User: A glutamate on a loop, next to a hydrophobic patch, marks this site on a bacterial carrier domain-containing protein.

The target is: MATELTPTEKIIRDFLLEEILYDKQLADLGPQDLLLENELMDSISIMQTVAFCEQIFEISIPEEELLPDHFENIRAISQLVERQLADKRASQ

The starting nanobody is: QVQLVESGGGSVQPGESLRLSCQASGRNFDIYVFAWYRQAPGKQRELVARINVADITEYGDSAWGRFTISRDNTRNTVYLQMTSLNVEDTAVYYCNGNTPPSVITGESYDYWGRGTQVTVSS

Predicted starting complex, target first:
Amino acid sequence: MATELTPTEKIIRDFLLEEILYDKQLADLGPQDLLLENELMDSISIMQTVAFCEQIFEISIPEEELLPDHFENIRAISQLVERQLADKRASQ
Amino acid sequence: QVQLVESGGGSVQPGESLRLSCQASGRNFDIYVFAWYRQAPGKQRELVARINVADITEYGDSAWGRFTISRDNTRNTVYLQMTSLNVEDTAVYYCNGNTPPSVITGESYDYWGRGTQVTVSS
């Protein structure tokens, strides 16, 4: 049974593999693979990922959303992004 | 490196519809903001429609309510559906693809197609 990435998850995965984790010899990264467990990401790479998501999706991620649970894997990051996108659509 | 090729332009009568296509080739189609711009003779290029990676759209004043931008990431194609065309819509229509500056390198990209002519005349 194949698990497909959502469009948002794919954008985040490609950024992580190409720009953040390029030196980790990862062939792929699944949506539930842990990002914090093996120190794949640290506070700097989390903030770089936040900046990327804010720019590419044209959203603002509040500081109170910068919690470890929200960055544990690609699905968690995508859910955070999708919540901000939903908020943006509601206020327009 | 991205290349953009527009198609679907032509001559139509007022009130008719036309669908423009923009075929993108190259990597990373999913991360581009795409837009349609147009330029009529003697006028400055103006935004017609814009669509970001999350399908959030923005329309220029002249296009509001008549034109629809969409994207199909599986076909690497951007569309502009134009309805209720009038003579003031006569212009060359350009496809644009751009990215924000990279958060790592600061690099950004901005690519333009050659344009496709749309002529509305009675």

How do they meet?

Advisor: All structures and binding effects here come from a model's assessment of the interface, not from measurement. With each chain numbered sequentially, that glutamate is the target's E58, held by the binder's R50 and N52 in CDR2. The binder's V53 rests on the hydrophobic patch, while CDR3 lies against the target's F15, Q48 and F52.

User: What do N28R and I104R do in the first round?

Advisor: N28 in CDR1 grazes the target's E18, and I104 in CDR3 contacts its Q48. Predicted affinity stays about the same, so the starting design remains the baseline. R28 forms salt bridges with the target's D14 and E18, and R104 reaches its E18, E19 and Y22. Losses may offset this: the binder's V103 leaves the target's A51 and F52.

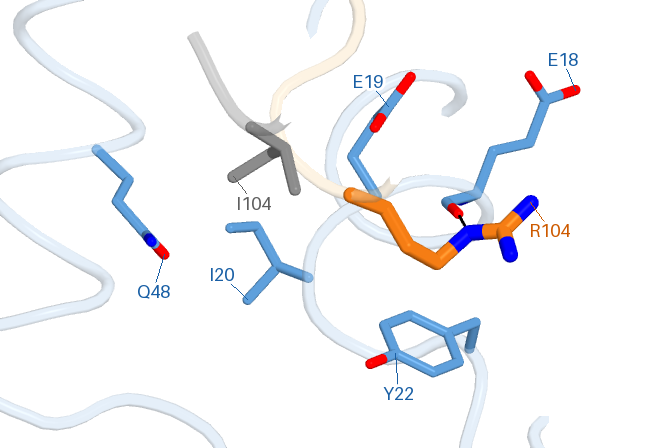
I104R near the target's E18, E19, Y22 and Q48, with the old side chain gray, the new one orange and target residues blue. In every panel, a dashed line is a polar contact in that particular model; the text follows the consensus of the predictions, so the two can differ.

User: What about N52F?

Advisor: The binder's N52 lies against the target's E58 and hydrogen-bonds to it. The mutant is far less likely to bind, by the model, which finds no reliable pose. A phenyl ring cannot supply that bond and may crowd the carboxylate.

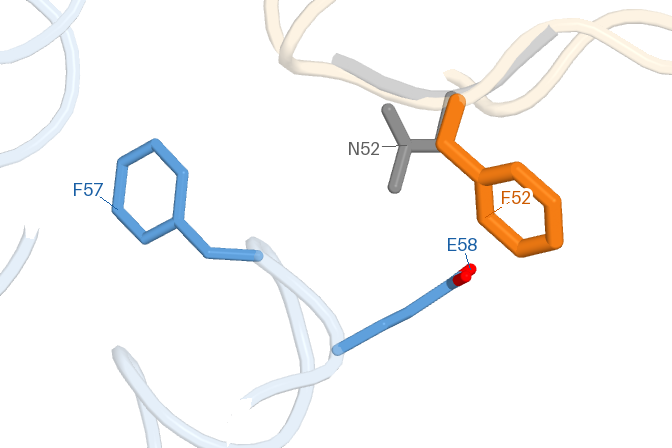
N52F laid onto the earlier pose, beside the target's F57 and E58.

User: And I56D, V103I and I104R together?

Advisor: The binder's I56 touches the target's K88, V103 touches its F15, A51 and F52, and I104 its Q48. This design is predicted to bind more tightly and becomes the baseline. D56 forms salt bridges with the target's K88 and R89. I103 contacts its F15 and Q48, R104 contacts Y22 and hydrogen-bonds to the E18 backbone, and both backbones bond to E19. Matching charges at both ends of the site plausibly helps, though no single mutation can be credited.

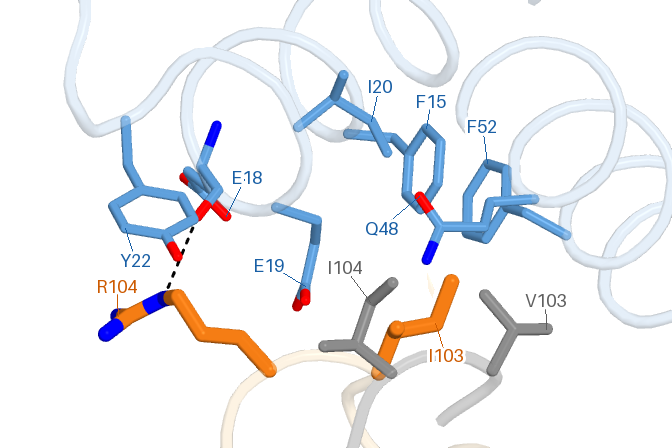
V103I and I104R among the target's F15, E18, E19, Y22, Q48 and F52.

User: How do A54D and R104Y fare?

Advisor: A54 sits against the target's L85, its backbone bonded to R89, and R104 holds E18, E19 and Y22. Predicted affinity decreases sharply, with no dependable pose. A carboxylate may suit that leucine poorly, and tyrosine removes a charge near two glutamates; either could be responsible.

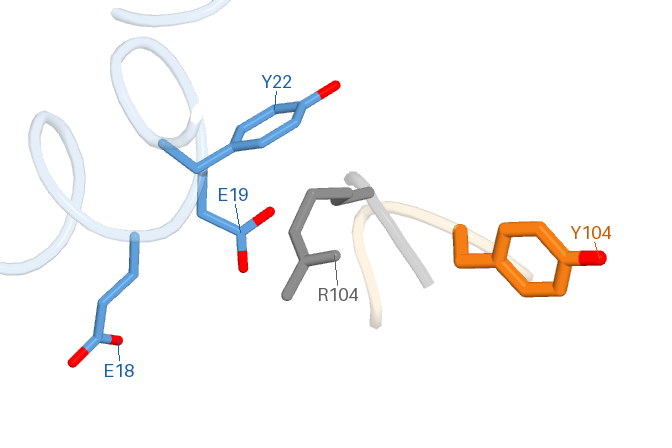
R104Y laid onto the earlier pose, near the target's E18, E19 and Y22.

User: What happens with V53I?

Advisor: V53 nestles among the target's I11, I56 and F57. The mutation is expected to reduce affinity greatly. Isoleucine touches the same residues, so the contacts don't explain it; perhaps the extra carbon fits poorly.

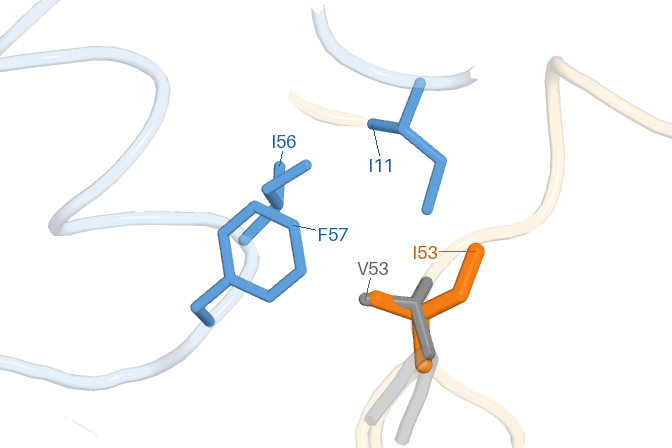
V53I against the target's I11, I56 and F57.

User: And R104M?

Advisor: R104 engages the target's E18, E19 and Y22. With methionine, the binder is predicted to bind more weakly. M104 retains E19 and Y22 but loses the bond to the E18 backbone and the positive charge, which probably suits this acidic stretch.

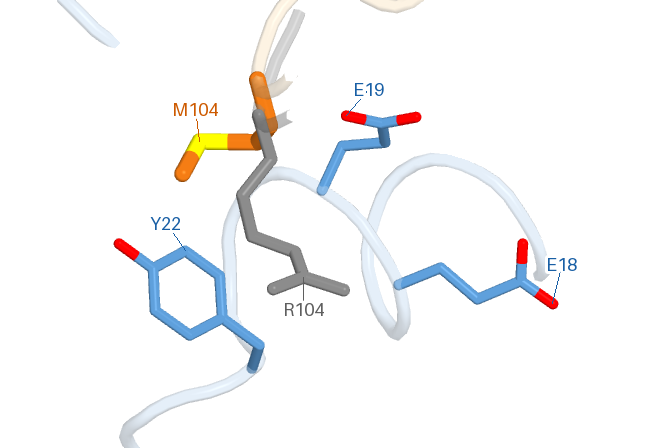
R104M beside the target's E18, E19 and Y22.

User: What comes of V53E with D56Q?

Advisor: V53 occupies the hydrophobic patch, and D56 pairs with the target's K88 and R89. By the model, this variant is much less likely to bind, and its placement is uncertain. Burying a charge and giving up salt bridges could both be costly.

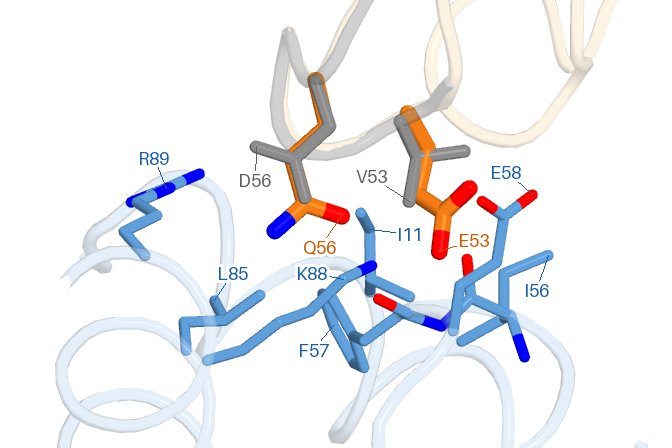
V53E and D56Q laid onto the earlier pose, near the target's I11, I56, F57, K88 and R89.

User: What does V33T do?

Advisor: V33 in CDR1 only brushes the target's E58. Predicted affinity increases, and the mutation joins the baseline. T33 makes no lasting target contact, so the cause is unclear; a hydroxyl may be more comfortable in these polar surroundings.

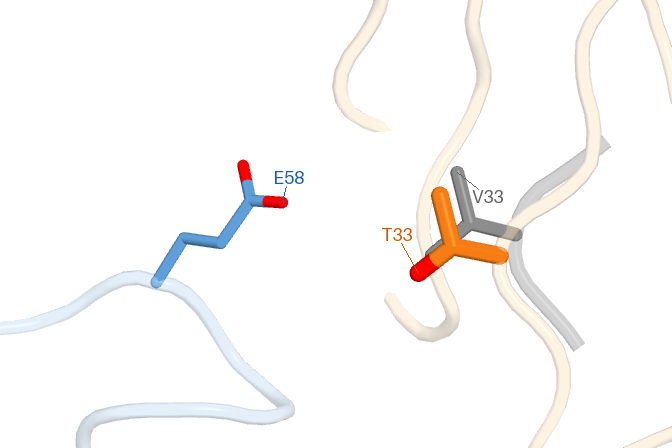
V33T near the target's E58.

User: And Y32T with T99P?

Advisor: Neither binder residue touches the target consistently. The pair is expected to enhance affinity, and both are carried forward. The new residues also stay clear, but the binder's R27 gains a salt bridge to the target's E18, P100 trades the target's Q55 for F52, and V53 leaves its I11. The effect is probably indirect, through loop shape, and could come from either mutation.

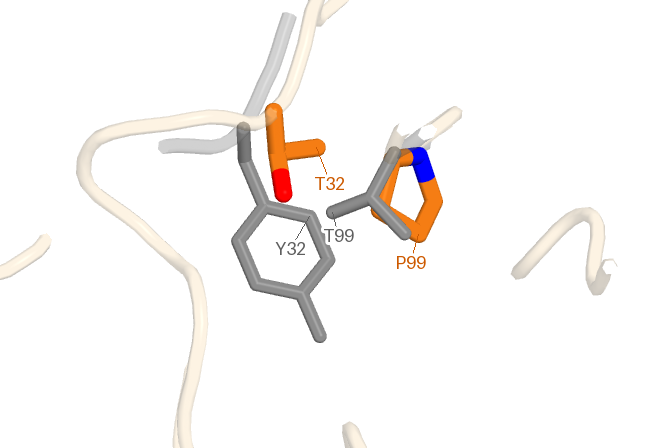
Y32T and T99P, with no target residue close enough to draw.

User: What about D30V and I103K?

Advisor: D30 lies against the target's I11, while I103 contacts its F15 and Q48 and bonds to E19 through the backbone. Predicted affinity decreases steeply, and no convincing pose emerges. Lysine may be ill suited to the phenylalanine's surface, but D30V could contribute too.

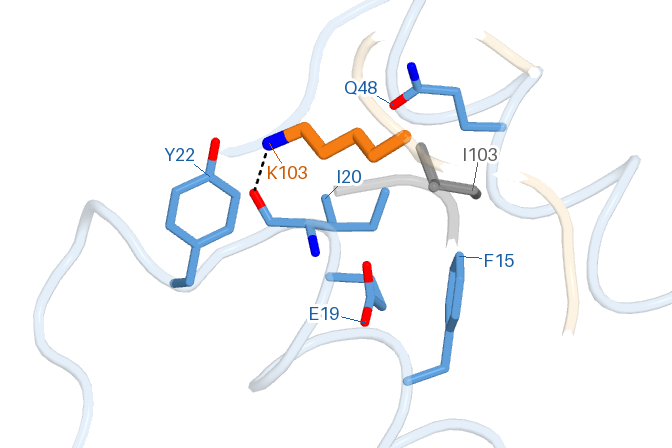
I103K near the target's F15, E19 and Q48.

User: How does R104K compare?

Advisor: R104 bonds to the target's E18 and E19 and leans on Y22. Predicted affinity is essentially unchanged, and the baseline keeps arginine. K104 retains the backbone bond to E19 and the Y22 contact, but not the E18 bond. Since methionine loses that bond too and fares worse, charge seems the more important feature.

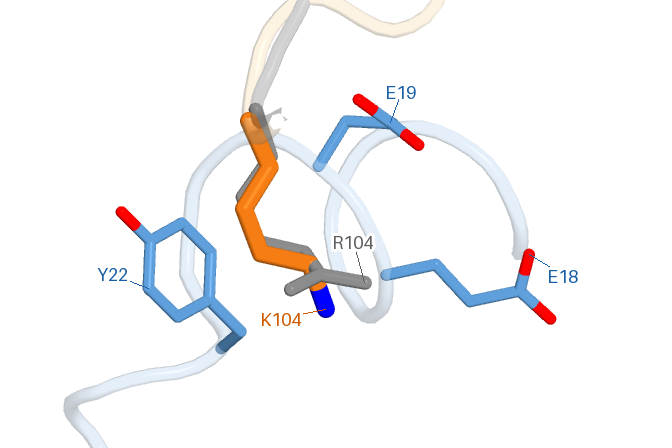
R104K beside the target's E18, E19 and Y22.

User: And P100V?

Advisor: P100 in CDR3 rests on the target's F52 and I56. The valine version is less likely to bind, by the model. It keeps both contacts and adds the target's Q55, while the binder's V53 regains I11 and its I31 loses the target's I56. Proline's rigidity may matter more than added contact.

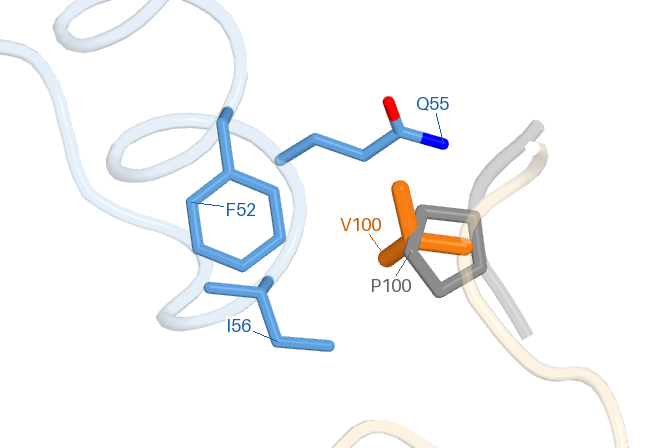
P100V against the target's F52, Q55 and I56.

User: What happens when V53I accompanies R104Y?

Advisor: V53 now touches the target's I56 and F57, and R104 its E18, E19 and Y22. The pair is predicted to bind far more weakly, without a trustworthy pose. V53I was already damaging alone, so tyrosine's share is unknown.

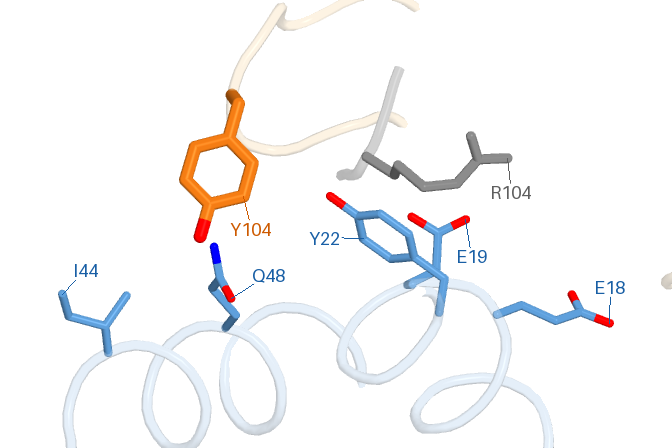
R104Y laid onto the earlier pose, near the target's E18, E19, Y22, I44 and Q48.

User: What about D56I and R104I?

Advisor: D56 pairs with the target's K88 and R89, and R104 holds the stretch around E19. Restoring both isoleucines is expected to reduce affinity. The binder's I56 merely touches K88, I104 keeps E19 and Y22 but not E18, and the binder's N52 loses its bond to E58. This fits a role for the two charges without separating them.

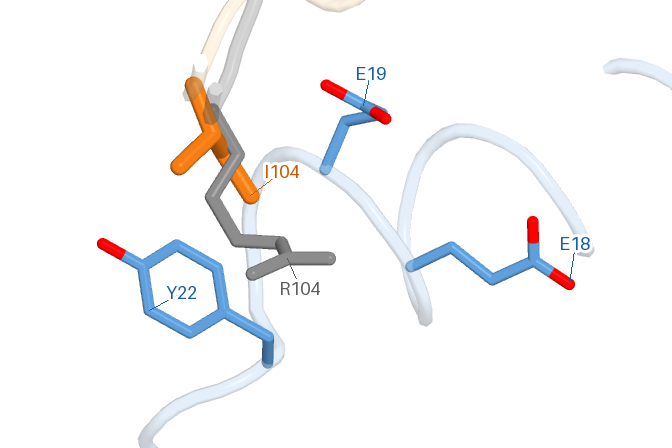
R104I beside the target's E18, E19 and Y22.

User: And R50H with R104I?

Advisor: R50 forms a salt bridge with the target's E58, and R104 meets its E18, E19 and Y22. The model rates binding far less likely and cannot settle on a pose. Histidine, shorter and mostly neutral, probably cannot sustain the bridge. The milder loss in the previous round, which also had R104I, points toward R50H without isolating it.

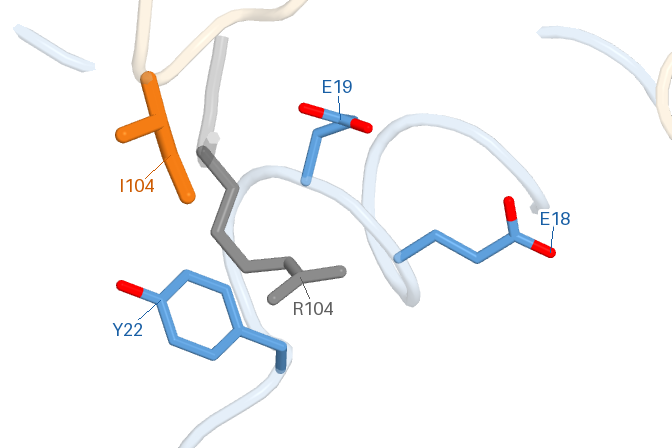
R104I laid onto the earlier pose, near the target's E18, E19 and Y22.

User: What do N52R, A54G and P101L do?

Advisor: The binder's N52 bonds to the target's E58, A54 contacts its L85 and R89, and P101 skims its Q55. Predicted affinity decreases markedly. The pose shifts, none of the new residues holds a contact, R50 loses the target's E58, and V53 leaves the patch. CDR2 seems to have lost its seat, though the blame cannot be divided.

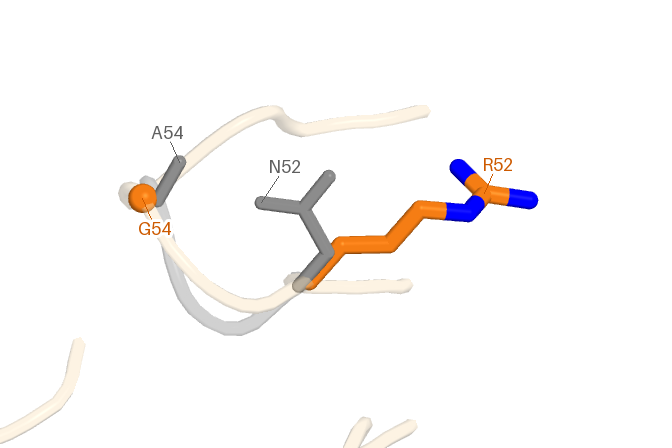
N52R and A54G, with the old binder laid onto the new pose and no target residue close enough to draw.

User: Which design comes out best?

Advisor: The baseline carrying Y32T, V33T, I56D, T99P, V103I and I104R has a confidently modelled interface and is predicted to bind far more tightly than the start.

Its sequence is: QVQLVESGGGSVQPGESLRLSCQASGRNFDITTFAWYRQAPGKQRELVARINVADDTEYGDSAWGRFTISRDNTRNTVYLQMTSLNVEDTAVYYCNGNPPPSIRTGESYDYWGRGTQVTVSS

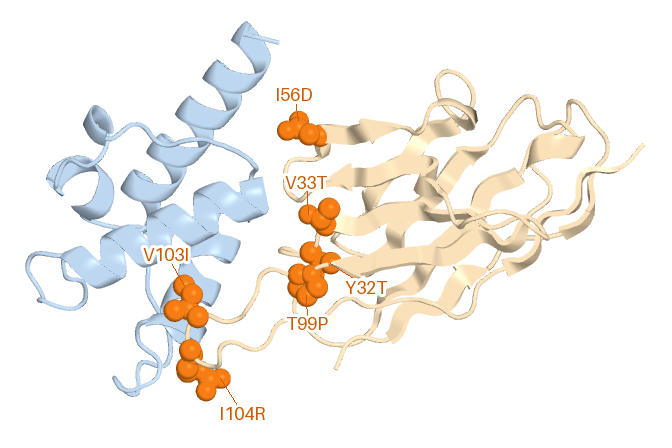
The final complex, with the target pale blue, the binder pale orange and side chains that differ from the start as orange spheres.

User: So what does this target want from a binder?

Advisor: The predictions favor a closely fitted hydrophobic center bordered by matched charges. In the center, the binder's V53 and P100 cover the target's F52, I56 and F57, helped by I31, and valine at 53 and proline at 100 each beat their tested replacements. A54 against the target's L85 and I103 against its F15 extend that surface, though these two change only alongside other mutations.

At the border, the model favors the binder's R50 and N52 for the target's E58, aspartate at 56 for its K88 and R89, and arginine or lysine at 104 for its E18 and E19. Just off the interface, it prefers threonine at 33 and the T32 and P99 pair.

The predictions argue against enlarging the binder's V53 or N52 and against removing the charge at 104. Less certainly, they discourage replacing R50 or placing charges at binder positions 53, 54 and 103, which face hydrophobic side chains.